# Nanobody replacements against ribosome-binding factor A

Target, ribosome-binding factor A from the Parcubacteria group: MQFQRILRVNELLRKELSRIVLESVELPESVFVTIAQAVSSPDLQHAKIYVTIIPEERSQQALAVLSKNIFEIQQKLNKRLVMRPIPKIEFVMI

Starting nanobody, numbered sequentially along its chain: QVQLQESGGGLVQAGGSLRLSCAASGSITNPELMGWYRQAPGKQREFVAISDEVRTMYAGSVKGRFTISRDNAKNTVYLQMNSLEPEDTAVYYCNVLYGIVQYWGQGTQVTVSA

Here is the predicted structure of the unmutated complex.
């Protein structure tokens, strides 16, 4: 039962963060960011958000933009989700 | 088991067109990304085109000449290649991101003669 909740939370994070990044983050031109998977801790306090970034030569630049905007992204996530707690996110390259 | 099968390569004169297909089999449903890369002899594999369900992106060298498209009913991605040039000669590889795993096809040869 708790395992099933974690899986549902992970999919919700992936879906909502995909929308937030697409709509709200100014990425460098000609960069394609995809949120592939979210993995929450068992206590739902933290989540790793696995991303791919194309092209590879711009991946560090785009990841830096995501990290610089992480507080704003987290705030938007918190406003979209009704659950509590909401995991604190970090972006991780695949 | 996931397999990718490319088809549609061949020999064409400069200025001609080809359409590549890549059918994904097995348990793939709605992959996160589908795309095409290419590799000429002695060169590194380079990005050509990618698509999710919302966006597309092309390498600068093919933009305006190549079009990527998807047929979800057939679980297939296409690359329409127009105005082909000799420098487009390469083995073209299908690439699919499903979950966090990337899958690659075996490649299809495209040769553009002057």
């Amino acid at each position: 039962m708790q395992f099933q909740r974690i899986l549902r939370v992970n999919e919700l994070l992936r879906k909502e963060l995909s929308r937030i990044v697409l709509e709200s983050v100014e990425l460098p031109e000609s960069v394609f960011v995809t949120i592939a998977q979210a993995v929450s801790s068992p206590d739902l306090q933290h989540a790793k958000i696995y991303v791919t970034i194309i092209p590879e030569e711009r991946s560090q630049q785009a990841l830096a933009v995501l990290s610089k905007n992480i507080f704003e992204i987290q705030q938007k996530l918190n406003k979209r989700l009704v659950m509590r707690p909401i995991p604190k996110i970090e972006f991780v390259m695949i | 088991q996931v397999q990718l099968q490319e088809s549609g390569g061949g020999l064409v004169q400069a200025g001609g067109s080809l359409r590549l297909s890549c059918a994904a089999s097995g348990s793939i449903t709605n992959p996160e990304l589908m795309g095409w890369y290419r590799q000429a002899p002695g060169k590194q594999r380079e990005f050509v085109a990618i698509s999710d369900e919302v966006r597309t992106m092309y390498a600068g060298s093919v933009k305006g000449r190549f079009t990527i498209s998807r047929d979800n009913a057939k679980n297939t991605v296409y690359l329409q290649m127009n105005s082909l040039e000799p420098e487009d000669t390469a083995v073209y590889y299908c690439n699919v991101l499903y979950g966090i795993v990337q899958y690659w096809g075996q490649g299809t040869q495209v040769t553009v003669s002057a």

Every structure and binding effect described here is computed rather than measured.

1. The starting nanobody is the first reference, and its CDR3 residue L97 rests against target T52. Is the L97T variant predicted to bind more strongly? Prediction: No, it appears to bind more weakly. It has no reliable modelled pose, so its contacts are unknown, but the smaller, more polar threonine may cover this target strand less well.

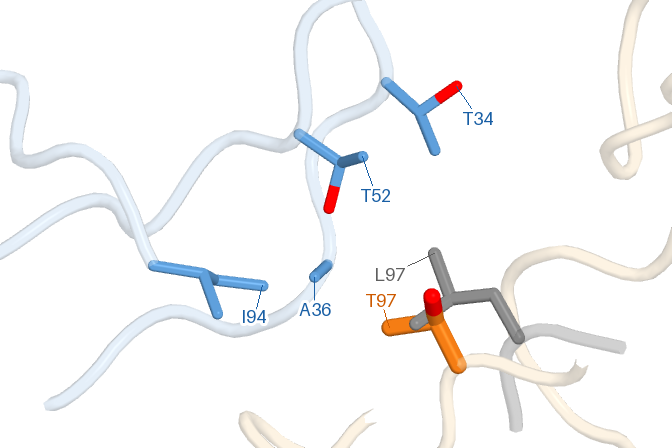
L97T near target T34, A36, T52 and I94, with the old side chain gray, the new one orange and target residues blue. Throughout, dashed lines are the polar contacts of just the one model drawn; the description keeps to bonds found in a majority of the models.

2. Binder L33 in CDR1 touches target F32 and T34, while binder I50 in CDR2 touches target F32 and I54. True or false: the L33M/I50T variant binds less tightly than the reference. Prediction: True, it is expected to bind less tightly. Its placement is uncertain. Poorer nonpolar packing around target F32 is a plausible cause, though either replacement could be responsible.

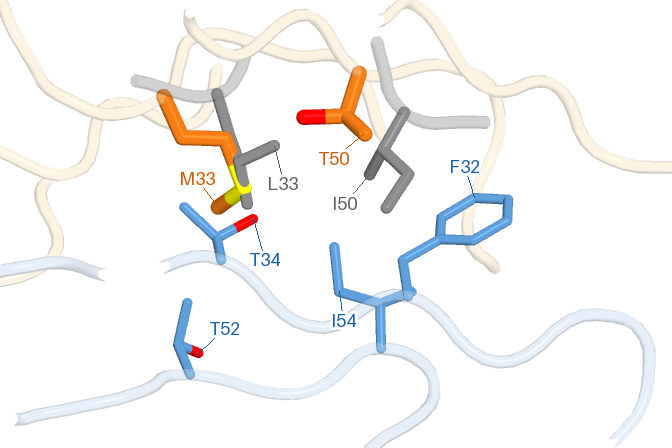
L33M/I50T beside target F32, T34, T52 and I54.

3. Binder I100 in CDR3 lies against target Q37 and I94. Could I100V weaken the interaction? Prediction: Yes, it likely weakens it. No dependable pose emerges, but valine is one carbon smaller and may not reach these residues as well.

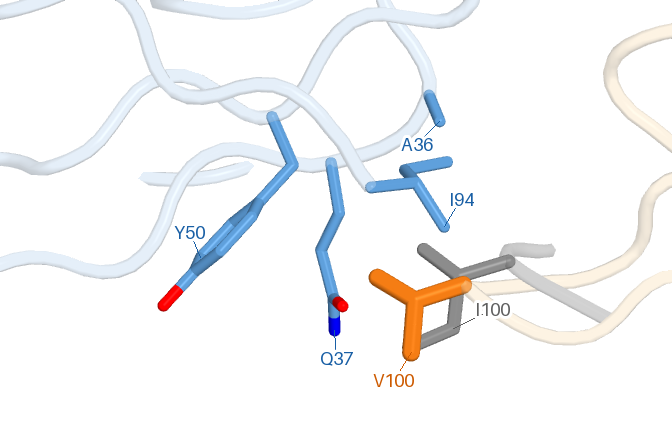
I100V with target A36, Q37, Y50 and I94.

4. Binder S51 in CDR2 only grazes target F32. Will S51R let the binder engage the target more strongly? Prediction: Yes, modelled binding is stronger, and S51R joins the reference. The arginine makes no lasting target contact. Binder framework residue F47 gains contact with target P55, while binder R55 loses target L22 and binder M57 loses target V31. These shifts do not clearly explain the gain.

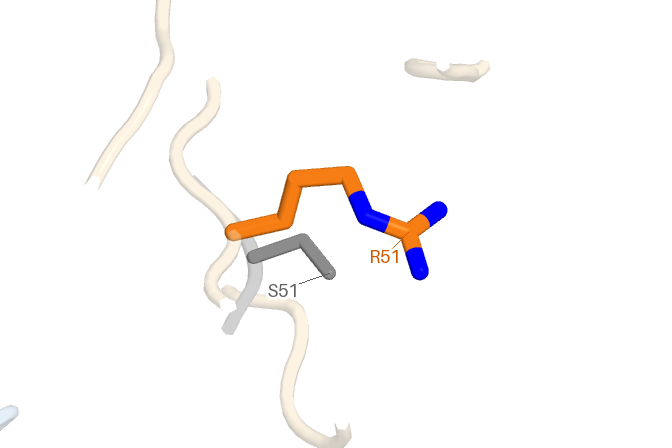
S51R, with no target residue near enough to draw.

5. Binder T56 in CDR2 brushes target F32, and binder Q102 in CDR3 brushes target T52. Is T56S/Q102E bad news for binding? Prediction: Yes, computed binding suffers. With no trustworthy pose, the cause is unclear: the lost methyl group and the added negative charge are both candidates.

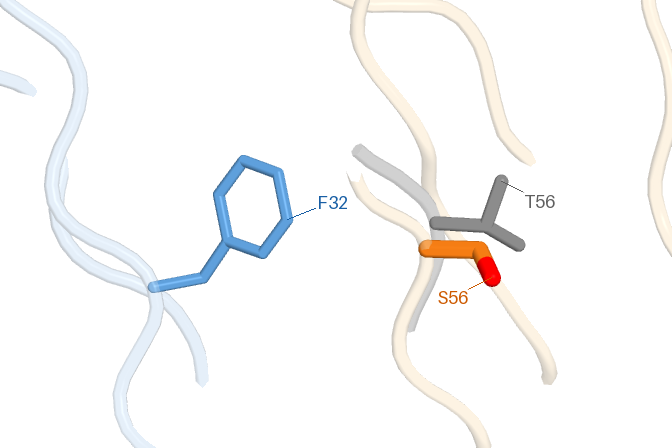
The T56S replacement next to target F32.

6. Binder R55 in CDR2 lies against target F32 and hydrogen bonds to the backbone of target V33, while binder G99 in CDR3 just reaches target A36. Is the R55Y/G99R variant predicted to bind more strongly? Prediction: No, it appears to bind far more weakly. Its contacts cannot be assigned. Tyrosine may forfeit the backbone bond, and arginine may crowd a loop that relies on glycine's flexibility.

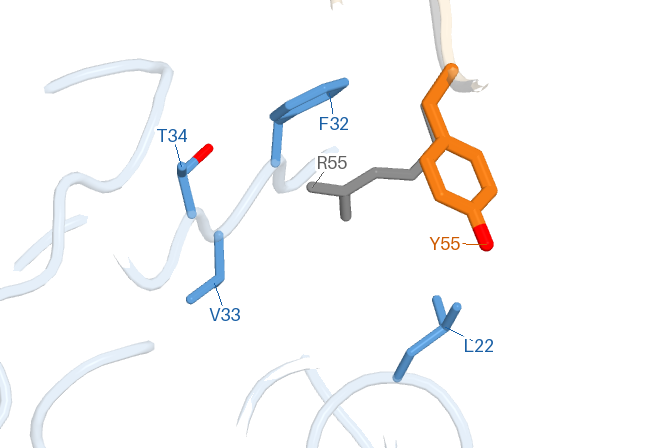
R55Y laid onto the reference pose, near target L22, F32, V33 and T34.

7. Binder L97 meets target T52, and in the current reference binder I100 meets target Q37, Y50 and I94. True or false: the L97I/I100Y variant binds less tightly than the reference. Prediction: True, it is expected to bind much less tightly. No convincing pose is found. Altered branching at binder position 97, a bulky ring at 100, or both may spoil the fit of CDR3.

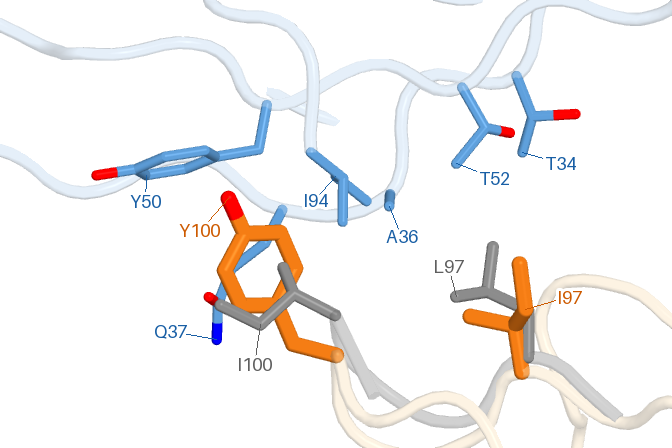
L97I/I100Y overlaid on the reference pose, with target Q37, Y50, T52 and I94.

8. Could L97V, which shortens the binder side chain resting on target T52, weaken the interaction? Prediction: Yes, it likely weakens it. The bound arrangement is uncertain. Since nonpolar valine and polar threonine both fall short, leucine's reach and shape probably matter beyond its hydrophobicity.

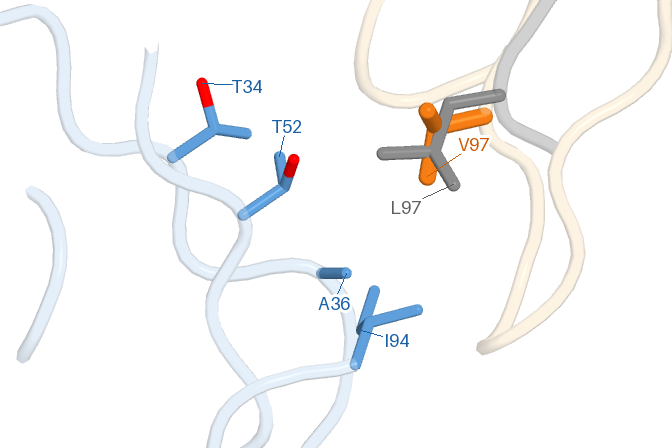
L97V near target T34, A36, T52 and I94.

9. Binder I100 sits among target Q37, Y50 and I94. Will I100Q let the binder engage the target more strongly? Prediction: No, modelled binding is far weaker. The variant cannot be placed reliably, but a polar amide probably substitutes poorly for a branched hydrocarbon against the target's aromatic ring and isoleucine.

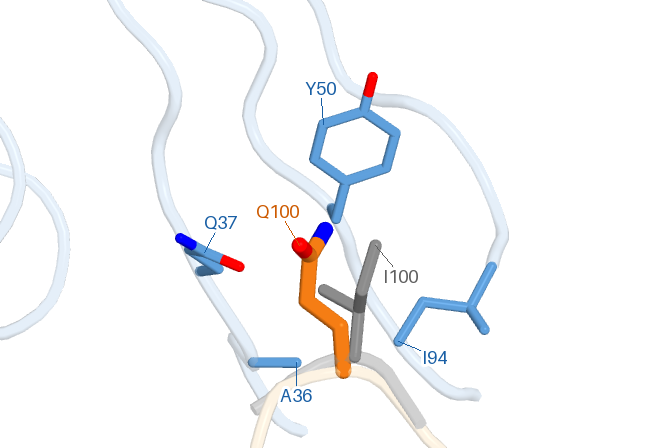
I100Q beside target A36, Q37, Y50 and I94.

10. Binder R55 contacts target F32 and bonds to the backbone of target V33. Is R55F bad news for binding? Prediction: Yes, computed binding suffers badly. There is no dependable pose to inspect. A phenylalanine side chain cannot donate a hydrogen bond, which suggests that aromatic packing alone does not replace what arginine supplies.

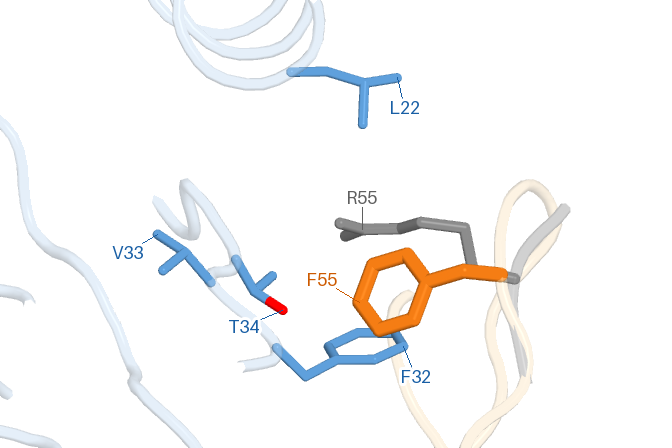
R55F laid onto the reference pose, with target L22, F32, V33 and T34.

11. Binder T56 lightly touches target F32, and binder L97 leans on target T52. Is the T56R/L97I variant predicted to bind more strongly? Prediction: No, it appears to bind far more weakly. Its contacts are unresolved. Isoleucine branches next to the backbone, like the threonine and valine tried at binder position 97, and may fit poorly for that reason, but the new arginine could also contribute.

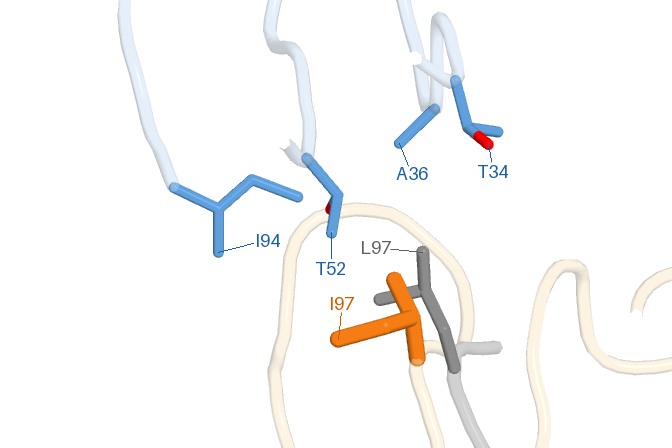
The L97I replacement near target T34, A36, T52 and I94.

12. Binder I100 packs against target Q37, Y50 and I94. True or false: the I100D variant binds less tightly than the reference. Prediction: True, it is expected to bind far less tightly. No reliable pose results. Aspartate is short and charged, so stripping away its water beside a largely nonpolar patch is probably costly.

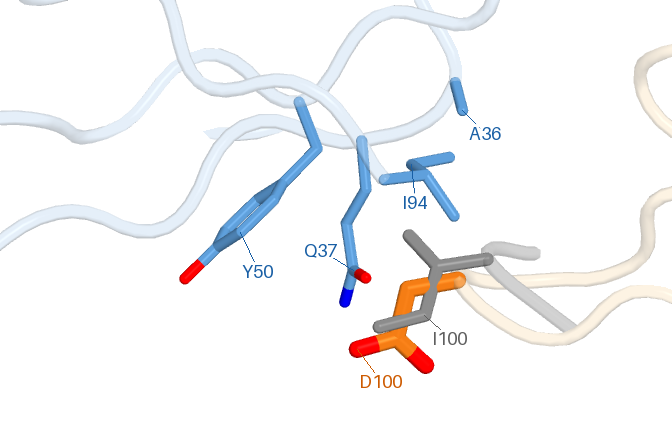
I100D with target A36, Q37, Y50 and I94.

13. Binder M57 in CDR2 rests on target F32 and I54, and binder G99 skims target A36. Could M57K/G99D weaken the interaction? Prediction: Yes, it likely weakens it greatly. The pose is uncertain. Both replacements put a charge beside nonpolar target residues, a plausible penalty that cannot be assigned to either one alone.

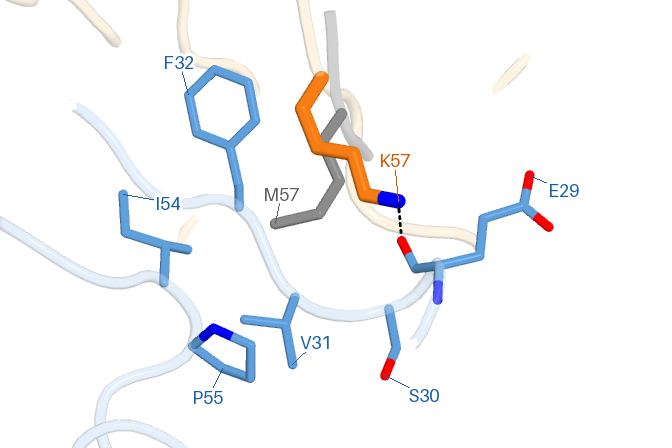
The M57K replacement near target S30, V31, F32 and I54.

14. Binder L33 contacts target F32 and T34, and binder L97 contacts target T52. Will L33W/L97Q let the binder engage the target more strongly? Prediction: No, modelled binding is much weaker. Without a credible pose, this variant alone cannot separate the effect of tryptophan's bulk from that of glutamine's polarity.

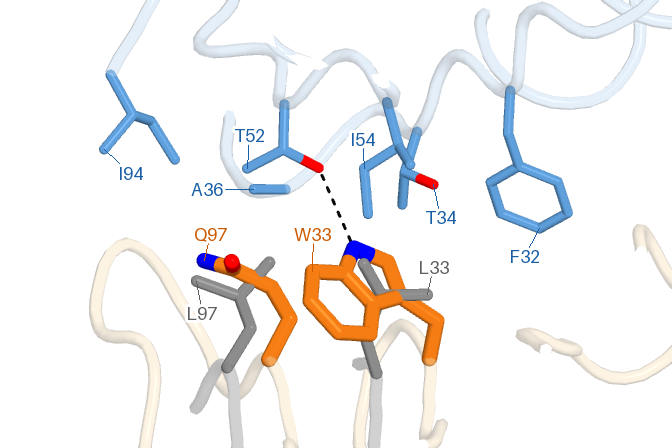
L33W/L97Q with target F32, T34, T52 and I54.

15. In CDR1, binder E32 grazes target T34 and A36, while binder L33 lies on target F32 and T34. Is E32Q/L33W bad news for binding? Prediction: No, good news: computed binding rises sharply, and both replacements join the reference. Binder Q32 hydrogen bonds to the backbone of target A36. Binder W33 keeps the leucine's contacts, reaches target I54 and hydrogen bonds to target T52. Elsewhere, binder M57 regains target V31 and binder F47 loses target P55. The broad indole ring and the new hydrogen bonds plausibly explain the gain, though neither replacement is tested alone. Since tryptophan is accommodated here, L97Q becomes the likelier liability in variant 14.

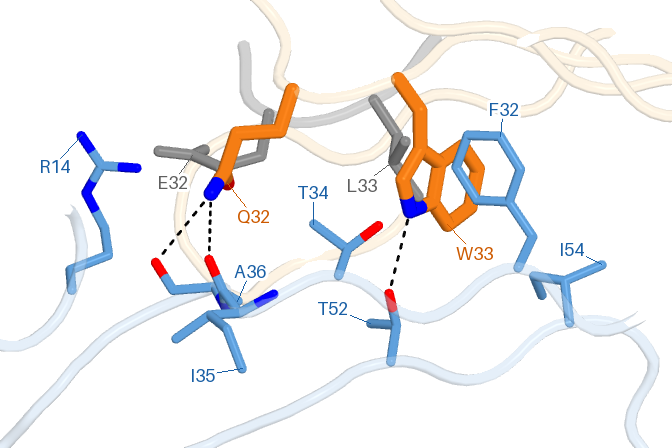
E32Q/L33W beside target F32, T34, A36, T52 and I54.

16. Binder P31 in CDR1 has no persistent target contact, and binder Q102 only brushes target T52. Is the P31A/Q102K variant predicted to bind more strongly? Prediction: Yes, it appears to bind more strongly, and it becomes the reference. Binder A31 still makes no lasting contact, while binder K102 now rests against target T52. Lysine's long hydrocarbon stem may add packing, or removing proline may relax CDR1; their shares are unknown.

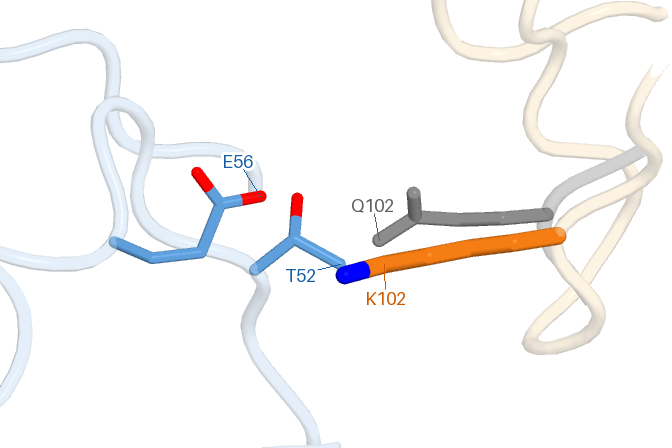
The Q102K replacement near target T52 and E56.

17. Binder D52 in CDR2 sits against target F32. True or false: the D52A variant binds less tightly than the reference. Prediction: True, it is expected to bind far less tightly. Alanine still touches target F32, but binder W33 loses its contact with that ring, and binder R55 loses its bond to the backbone of target V33. The aspartate may therefore hold its neighbours in position, perhaps by attracting the arginine.

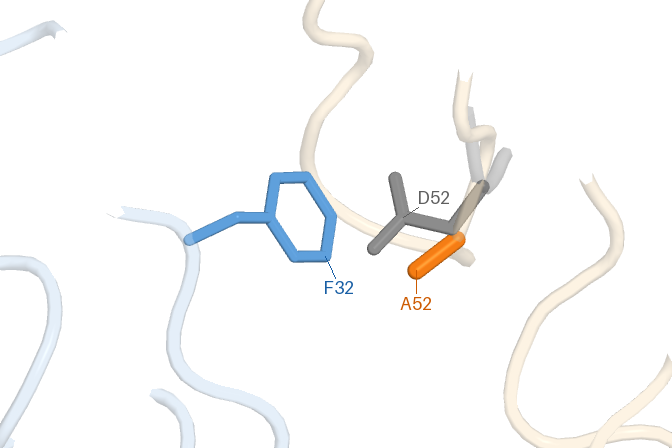
D52A next to target F32.

18. Binder D52 contacts target F32, and binder I100 now contacts target Q37 and I94. Could D52N/I100L weaken the interaction? Prediction: Yes, it likely weakens it greatly. Binder L100 keeps those partners and adds target Y50, but binder N52 leaves target F32 and only grazes target R14. Binder Q32 loses its bond to target A36, binder W33 loses target F32, and binder M57 loses target V31. A new salt bridge from binder E53 to target R14 does not appear to compensate, nor does packing of binder R55 on target L22 and binder L97 on target I94. Given D52A, losing the aspartate is the likelier cause, though I100L is not cleared.

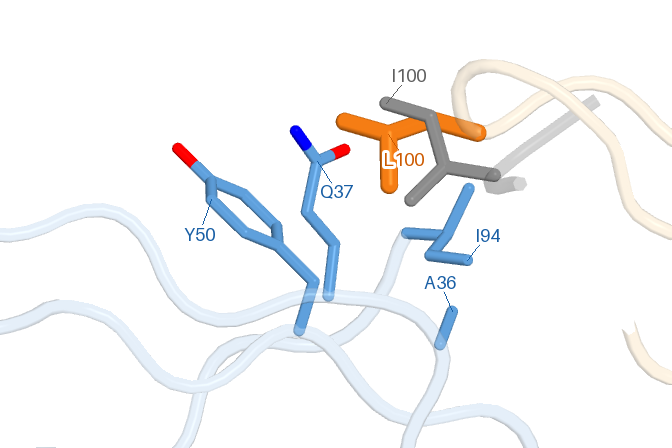
The I100L replacement with target A36, Q37, Y50 and I94.

19. Binder I50 touches target F32 and I54, and binder D52 also meets target F32. Will I50M/D52Y let the binder engage the target more strongly? Prediction: No, modelled binding is far weaker. No reliable pose is available. Tyrosine removes the carboxylate, as the other replacements at binder position 52 do, and either new side chain may crowd target F32.

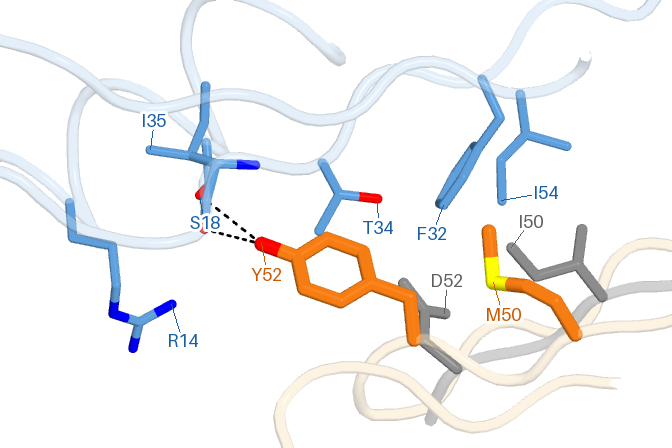
I50M/D52Y near target R14, F32, T34 and I54.

The best design overall is variant 16, which carries P31A/E32Q/L33W/S51R/Q102K. It is predicted to bind far more strongly than the starting nanobody, and its interface is modelled with confidence.

Final nanobody: QVQLQESGGGLVQAGGSLRLSCAASGSITNAQWMGWYRQAPGKQREFVAIRDEVRTMYAGSVKGRFTISRDNAKNTVYLQMNSLEPEDTAVYYCNVLYGIVKYWGQGTQVTVSA

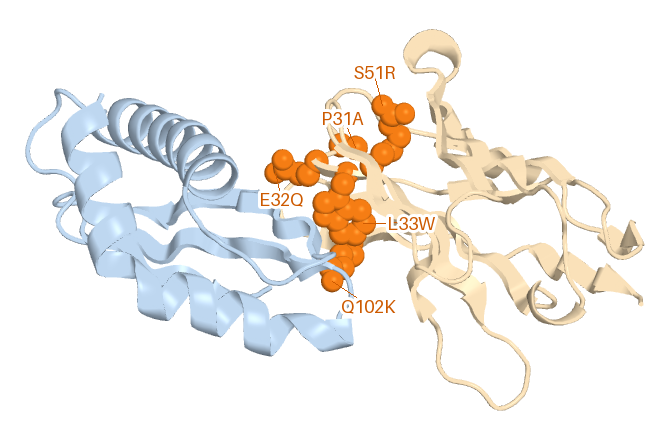
The final complex, with the target pale blue, the binder pale orange and the side chains that differ from the start as orange spheres.

The predictions favor a binder that covers the target's exposed strands with closely fitted nonpolar side chains and hydrogen bonds to their backbone. Target F32 and I54 are central, and binder W33, I50 and M57 each touch both. Tryptophan at binder position 33 also bonds to target T52, and is favored together with glutamine at 32, which bonds to the backbone of target A36. Binder position 55 favors arginine, which reaches the backbone of target V33, and binder position 52 favors aspartate, apparently to support that arrangement.

In the binder's CDR3, the predictions favor leucine at 97 against target T52 and isoleucine at 100 against target Q37 and I94. Binder K102, favored in combination with A31, adds packing on target T52, while binder R51 helps for reasons the contacts leave open. In the framework, binder F47 lies on target I54 and P55, and binder Y37 bonds to target E56, though neither position is varied.

The predictions argue against shortening binder L97 or I100, putting a polar or charged group at 100, exchanging R55 for an aromatic residue, or removing the carboxylate at 52. Adding charge at binder positions 57 and 99 also looks unfavorable, although that evidence comes only from paired replacements.